Student: How does a small protein grip a surface where greasy side chains lie among charges and exposed backbone? The target is a radical SAM core domain-containing protein, or possibly one domain of it: MKQLDADTFLEELSWKARQRRHPDCVTFELTYGCNLRCVHCFNPTHRALPQELTTGEIQTILDQLAEFGILTVTFTGGELGTRPDLQEILRHTRQRGLVIRILTNATRVTTEFVRLLHDVGTEQVCVSIYGATATTYERMTAVAGSYVAFRRGLALLTSGTIPIVLRMPVTALNYEEIHLCRSIAEELNCKFQYSFDLTPTVTGDLTPLQYRLPAETKIRIDQNMLPQWGSAPVEEPCFAAEEFIECACGHTRFAITPYGEMNLCTAFPIPRYDLKTGTVKKGWECLKRTVDEAHPNDRYECPTCDVRSYCRQGRNDAWLESGDMSVCLPHYREWAKLEQHTHAFLNPRRPA

The starting design is an 86-residue minibinder: MARRLKLLLSANDDDDDDVLENGFNVLVVYLVRVLGIEFTEEELEEIREKYFELVEERRRRGDDDDDDDDDRFFFVEILYELYEFR

Folding the sequences together gives this model.
Amino acid sequence: MKQLDADTFLEELSWKARQRRHPDCVTFELTYGCNLRCVHCFNPTHRALPQELTTGEIQTILDQLAEFGILTVTFTGGELGTRPDLQEILRHTRQRGLVIRILTNATRVTTEFVRLLHDVGTEQVCVSIYGATATTYERMTAVAGSYVAFRRGLALLTSGTIPIVLRMPVTALNYEEIHLCRSIAEELNCKFQYSFDLTPTVTGDLTPLQYRLPAETKIRIDQNMLPQWGSAPVEEPCFAAEEFIECACGHTRFAITPYGEMNLCTAFPIPRYDLKTGTVKKGWECLKRTVDEAHPNDRYECPTCDVRSYCRQGRNDAWLESGDMSVCLPHYREWAKLEQHTHAFLNPRRPA
Amino acid sequence: MARRLKLLLSANDDDDDDVLENGFNVLVVYLVRVLGIEFTEEELEEIREKYFELVEERRRRGDDDDDDDDDRFFFVEILYELYEFR
């Protein structure tokens, strides 16, 4: 009874936040510096350049996030462990009453780092898993010894009480080990997630796309990994289905680069509102305007697309791959058509 | 969302009172912006007193199983009622 009433309130609160266009979370990339060279990564440099935010500038932004009523900060970047002031940043975030999430490759985790994460009340740590064997893992990361470092760091993280999610970016190099990766998560009592998302780097280098799986392979993997796949269509509308930019970015969430730029998403690098001279509050107005003023051109086919409900293309995918948010990318259309066809085959009594 | 609210209302043994107060202030700002209403000083003090009563009750129990979810949803329900009447 109380549980249902509380769940109803939380759903209504989320709906009101969507209507009011108020963000509850931010992804904050603290550095592009990274100790890995993952072949699928959208990180353009893997280096900590001199113009990255100082400790004080980050703390000022965190103060503004708290003052604006942001609930959760997800820290990421290249690899957080490469930033020497990470402890100061996380302790400041906690002191301001913000909830902390962490994305990490876990290859530089120490006992001291695990203690810090507990001290600051970390909600969740999401750890990348690139493979279940050293050969496959290190083909993805391009760094010898990274698998052993990952397993050591993961063991340290799972020895504590913070919920751990293992997330596998699935590519042509590692997809055959997806069940082994899931088994590692199960043995460690971690949640397992996987994703086929691949984009160019945020500066337009298409190299990561060479590791994209064929659509048939993606569907076969989903059929094996998702027990409810194909039993009935999931009729969930896109977040903002009547708008040109349909995703939650610029509606209830946003991202900040290591240079203090507010963007719609880590993989959607517009409008680059400058927090060194502006404020989070004004930047959010800029992001909302960016979303609301974006207009399709005559190549925009989604409103009449017969496979729209099966399509996984974001506006950022079109933007990064082609320079035009309106473009329908052939791979995503082919994938959507194949999903629709496969679903119809498994459910022959229902019209497409 | 429920987990984030749980963490905002939760105290670690080594958290100081400033962390808990700042968490309350963030939650209030979020609710003000999402619900689109303003609170009087009296309303904020009433909500604040209720928030810290729940935090103190949790510290005194030391039990975090199912009961702490009921306390947090009760607190959120009180905030919802106050905000809907405005």

Tutor: It must cover the greasy parts while finding partners for the polar groups it buries. All structures and binding effects here come from computation, not measurement.

Student: How does binding shift with Arg4Gln + Asp14Arg + Val29Ala + Asp71Met?

Tutor: It is predicted to shift upward, making this the best design so far. In the binder's second helix, Asp14 sat near the target's like-charged Asp119; Arg14 forms a salt bridge there, plausibly helping. In the first helix, Gln4 trades a salt bridge with target Asp24 for a hydrogen bond to Thr72. Ala29 largely gives up packing on target Phe68 and Gly69, and Met71 makes no steady contact.

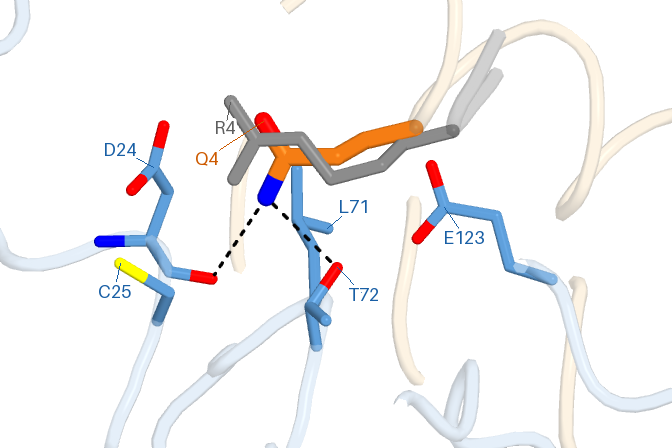
Arg4Gln near target Asp24, Leu71 and Thr72, with the old side chain gray, the new orange and target residues blue. In every panel, a dashed line is a polar contact in that particular model; the discussion ignores those that don't recur across predictions.

Student: Does Ala2Arg + Arg3Asn + Asn22Tyr + Phe75Leu tend to improve or spoil binding?

Tutor: It is predicted to spoil it badly, and no reliable bound arrangement emerges. Previously, Arg3 paired with target Glu123, Asn22 hydrogen-bonded to target Gln95's backbone, and Phe75 lay against target Phe9 and Leu10. Losing any of these could matter.

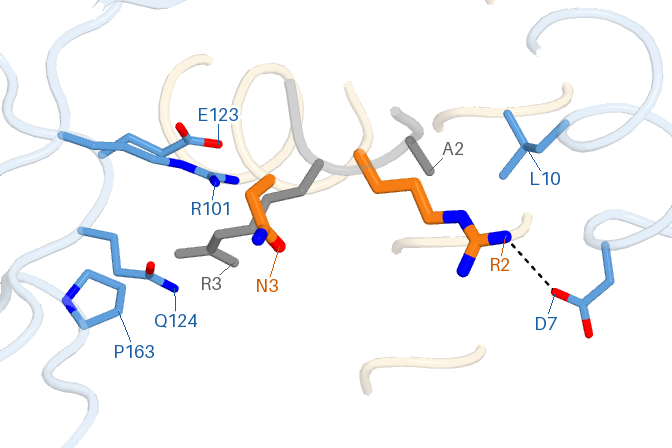
Arg3Asn + Ala2Arg with target Asp7, Leu10, Glu123 and Pro163.

Student: Would Val19Phe + Phe85Trp hold the target more firmly?

Tutor: No, far less firmly in the model, again without a trustworthy placement. Val19 nestled against target Arg94 and Gln95, whereas Phe85 had no steady contact. A ring may fit poorly at 19, though the tryptophan could also disturb the binder.

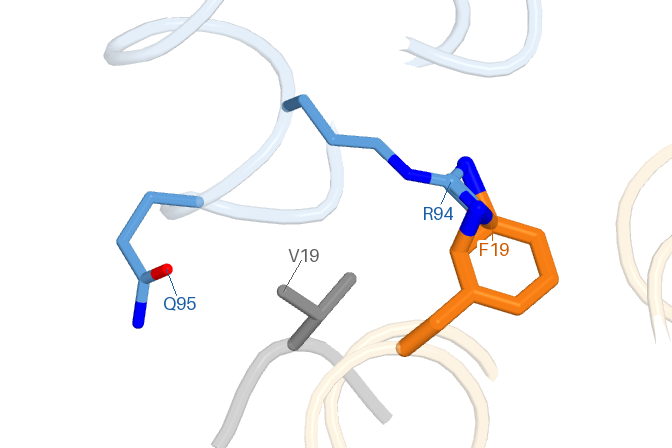
Val19Phe beside target Arg94 and Gln95.

Student: Does Leu7Arg + Arg14Lys + Val76Ala + Glu81Asp impair binding?

Tutor: Yes, predicted binding is impaired. Arg7 keeps leucine's contacts and adds a hydrogen bond to target Gly121's backbone, but Lys14 loses the Asp119 salt bridge. In the binder's fourth helix, Ala76 loses target Phe9, and Asp81 has no steady partner. The losses seem to outweigh the new bond.

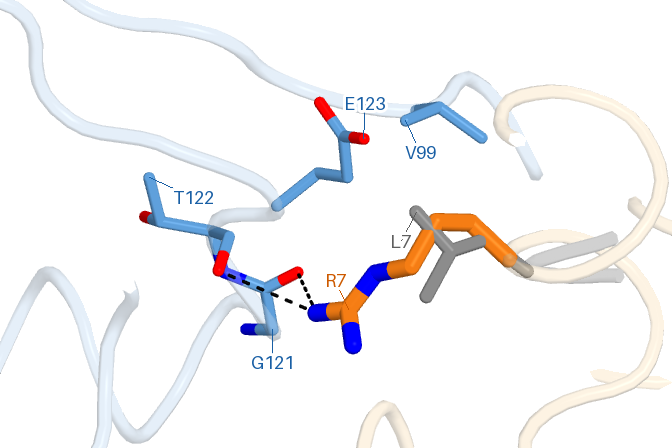
Leu7Arg among target Val99, Gly121, Thr122 and Glu123.

Student: What happens with Asp16Glu + Gly23Ile + Asp69Glu + Arg72Lys?

Tutor: Predicted binding increases, and this becomes the best design so far. The longer Glu16 reaches a salt bridge with target Arg94, and Ile23 covers target Gly97, which glycine only grazed. Lys72 drops arginine's salt bridge with target Asp7; Glu69 stays out of contact. The binder also resettles: its Met1 meets target Val99, and its Arg3 loses the Glu123 salt bridge but bonds to Thr122's backbone. No single swap can take the credit.

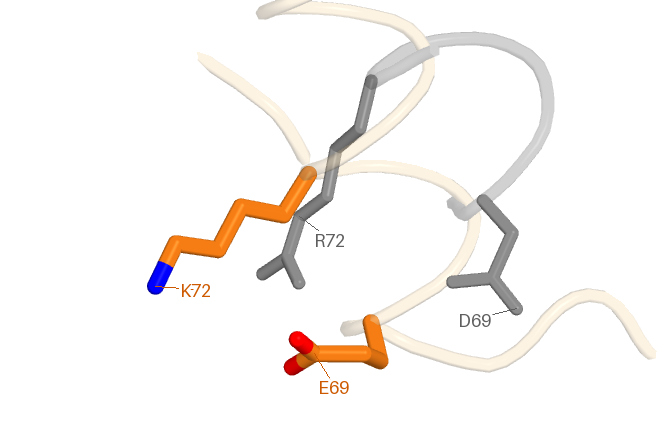
Arg72Lys + Asp69Glu, with the old binder overlaid on the new pose and no target residue near enough to draw.

Student: Does Met1His + Arg3Gln + Ala29His + Glu77Gln disrupt association?

Tutor: Yes, modelled association weakens. Arg3 hydrogen-bonded to target Thr122 and Thr161 and lay along Ile162 and Pro163; the shorter Gln3 holds none of them. As the binder shifts, His1 leaves target Val99 for Asp24. His29 gains target Glu67 and Gln77 brushes target Gln3, apparently too little compensation.

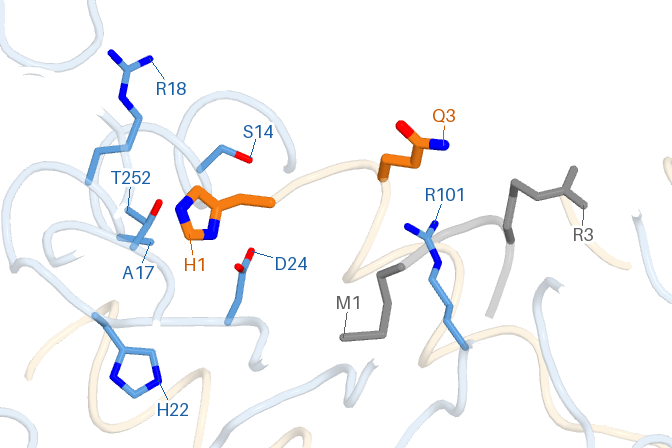
Arg3Gln + Met1His near target Ser14, Ala17 and Asp24, with the old binder overlaid on the new pose.

Student: Which way does Arg33Asn + Phe52Trp shift binding?

Tutor: Upward, by prediction, so it is now the best design so far. Arg33, in the second helix, sat near the target's positive Lys281. Neutral Asn33 removes that likely repulsion, keeps the contacts with target His22 and Phe68, and adds hydrogen bonds to Glu67's backbone and Arg20. Trp52 makes no steady target contact, so Asn33 is the likelier cause, though it is never tested alone.

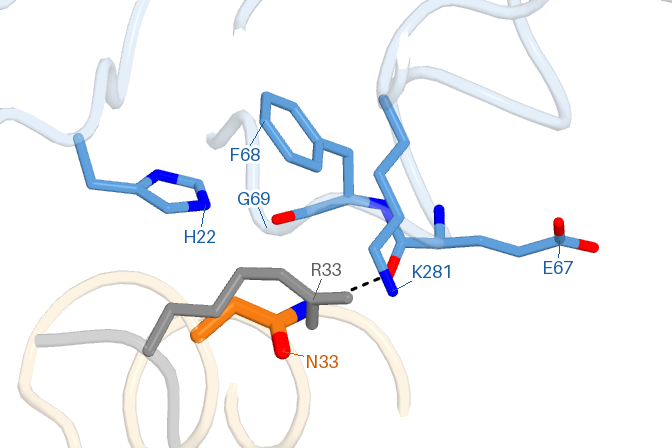
Arg33Asn with target His22, Glu67, Phe68 and Lys281.

Student: Does Arg3Leu + Val26Phe + Leu35Ile + Leu79Ile help or hurt?

Tutor: It is expected to hurt severely. Leucine cannot supply arginine's side-chain hydrogen bonds, and in a shifted pose Leu3 lies on target Leu10 and Leu71 instead. Phe26 loses target Ala66, Ile35 trades target Ala17 for Lys16, and Ile79 loses target Leu13.

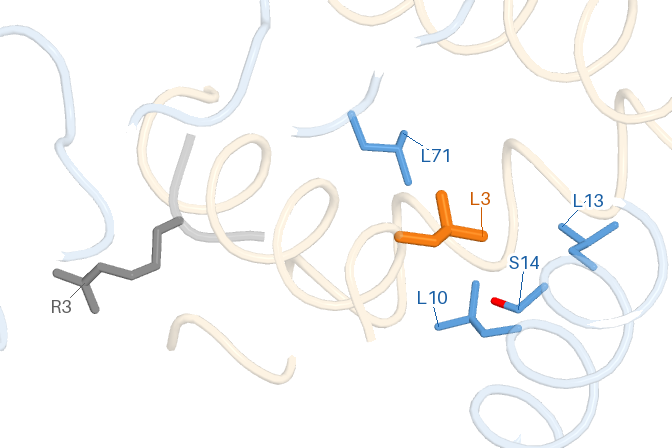
Arg3Leu near target Leu10, Leu13 and Leu71, with the old binder overlaid on the new pose.

Student: Would Ala2Arg + Arg3Asn + Val26Met + Val76Tyr give a firmer hold?

Tutor: No, the predicted hold is much weaker. Arg2 gains a salt bridge with target Asp7 and Tyr76 reaches target Leu4, but Asn3 finds no steady partner and the binder moves. Met26 leaves target Leu71 for Gly97 and Leu98. Every replacement of Arg3 accompanies a decline, suggesting that its reach and hydrogen bonds matter.

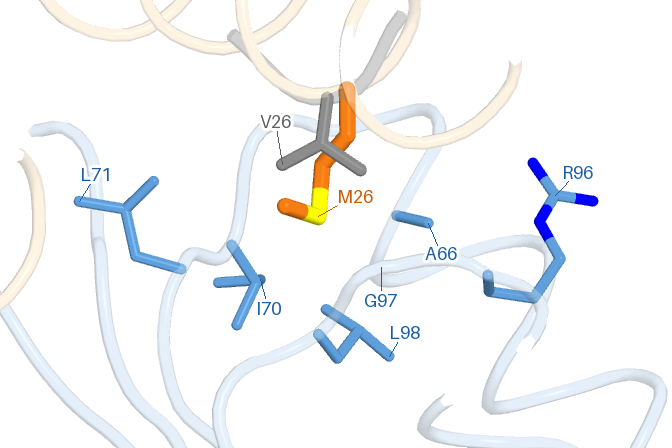
Val26Met among target Ala66, Leu71, Gly97 and Leu98.

Student: Is binding impaired by Val26His + Ala29Thr + Tyr30Ile + Val34Asn?

Tutor: Yes, greatly, according to the prediction. His26 and Asn34 add hydrogen bonds, but put polar groups where valines lay against target Leu71 and Ala17, respectively. Shedding their water may cost more than the bonds repay. Ile30 loses tyrosine's contact with target Asp24, while Thr29 hardly engages.

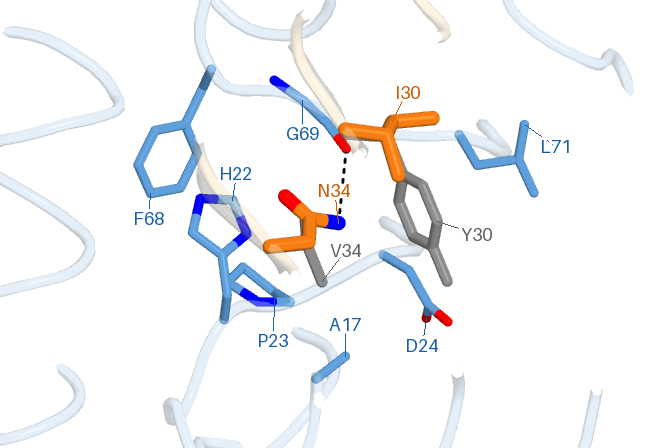
Val34Asn + Tyr30Ile near target Ala17, His22, Asp24 and Leu71.

Student: What does Val19Arg + Ala29Ser + Val34Ala + Leu35Met do?

Tutor: Computed binding decreases. Arg19 brings positive charge beside target Arg94, the smaller Ala34 loses target Gly69, and Met35 exchanges target Ala17 for Lys16. Ser29 bonds to target Glu67's backbone, but repulsion and thinner packing probably prevail.

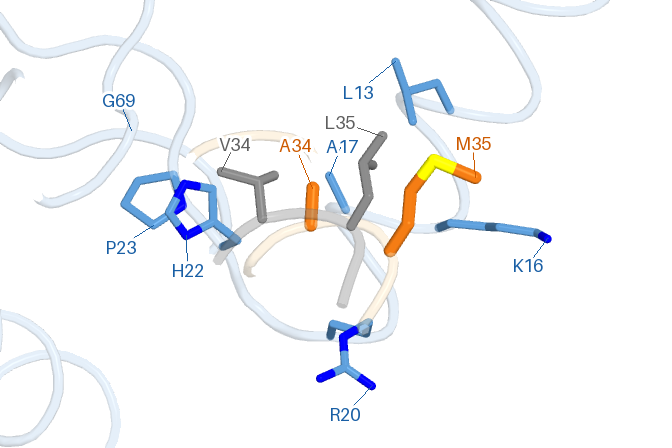
Val34Ala + Leu35Met with target Leu13, Lys16, Ala17 and Gly69.

Student: Is association disrupted by Leu27Phe + Tyr80Gln?

Tutor: Yes, it is predicted to weaken. Position 27 goes from grazing target Leu71 to no steady contact. Gln80 still touches target Phe9 and adds Gln3, but lacks an aromatic face to offer Phe9. The binder's Met1 also loses its contacts, which these local changes don't readily explain.

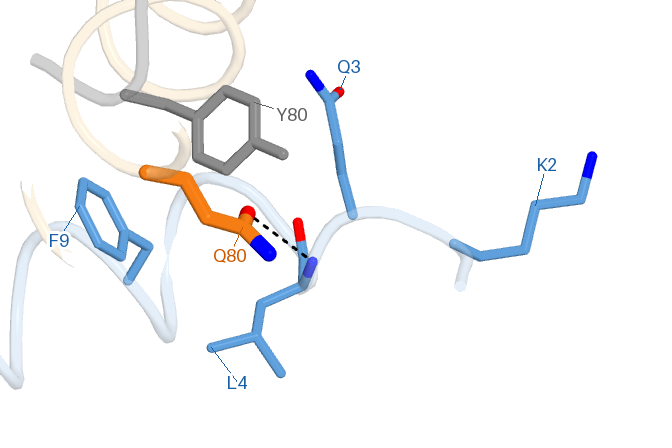
Tyr80Gln near target Gln3 and Phe9, with the old binder overlaid on the new pose.

Student: Where does Gln4Glu + Ile23Leu + Val76Ala + Leu79Ile move binding?

Tutor: Downward, in the model. Gln4 hydrogen-bonded to target Leu98's backbone; glutamate's side chain cannot donate such a bond, and Glu4 ends up by target Leu13 as the binder shifts. Leu23 keeps target Gly97 and Ala76 picks up target Phe9, but Ile79 again loses Leu13.

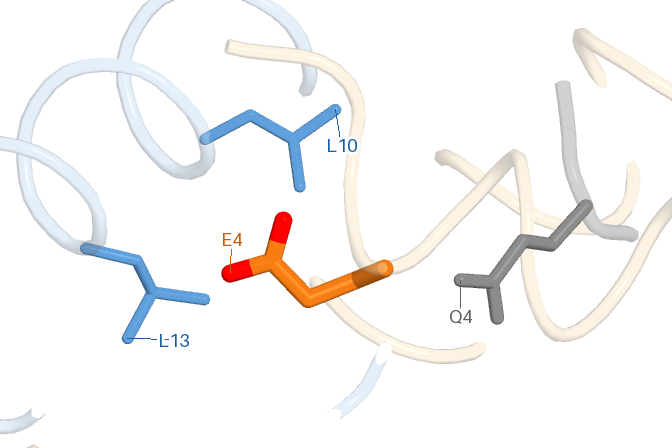
Gln4Glu beside target Leu10 and Leu13, with the old binder overlaid on the new pose.

Student: Does Val19Ile + Leu79Tyr tend to improve binding or spoil it?

Tutor: It tends to spoil it, by prediction. Ile19 retains valine's partners, while Tyr79 keeps target Phe9 but loses Leu13. The binder shifts, bringing its Arg3 near the target's like-charged Arg101. Leucine's shape seems to span Phe9 and Leu13 better than isoleucine's or tyrosine's.

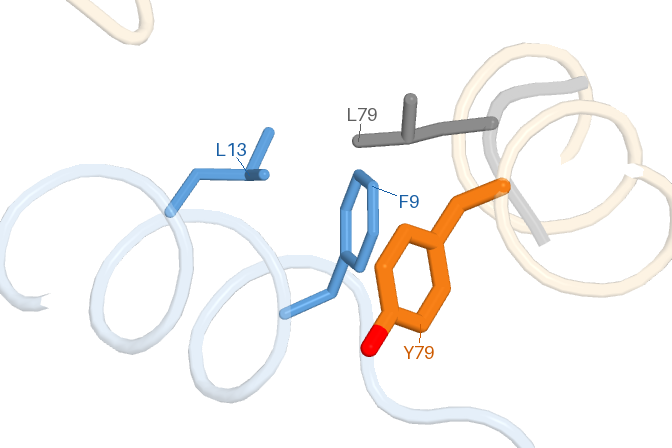
Leu79Tyr beside target Phe9 and Leu13, with the old binder overlaid on the new pose.

Student: Which design is best overall?

Tutor: The one carrying Arg4Gln + Asp14Arg + Val29Ala + Asp71Met, then Asp16Glu + Gly23Ile + Asp69Glu + Arg72Lys, then Arg33Asn + Phe52Trp. It is predicted to bind far better than the start, with a confidently modelled interface: MARQLKLLLSANDRDEDDVLENIFNVLVAYLVNVLGIEFTEEELEEIREKYWELVEERRRRGDDDDDDEDMKFFFVEILYELYEFR

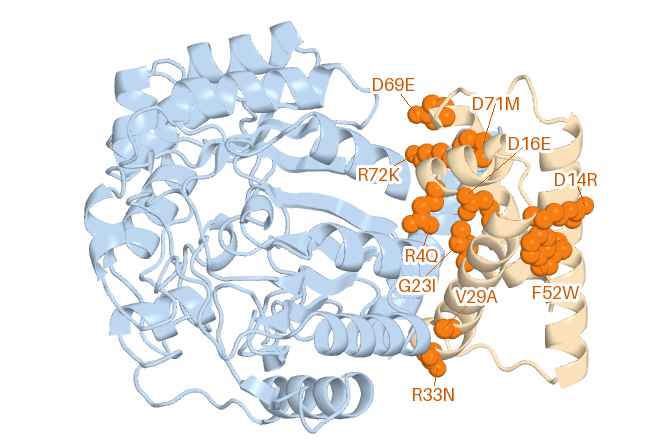
The final complex, with the target pale blue, the binder pale orange and side chains that differ from the start as orange spheres.

Student: So what does this target want from a binder?

Tutor: The predictions favor well-fitted nonpolar side chains: binder Val26 on target Ala66 and Leu71, Val34 and Leu35 around Ala17, Ile23 over Gly97, and Leu79, Tyr80 and Tyr83 around Phe9. Among polar contacts, they favor binder Arg3 reaching target Thr122 and Thr161, Gln4 and Asn33 bonding to target backbone, and Glu16 pairing with Arg94.

They disfavor replacing Arg3, enlarging Val19 or Val26, making Val34 smaller or polar, and placing positive charge near target Arg94 or Lys281. Because the swaps come in groups, each preference remains an inference.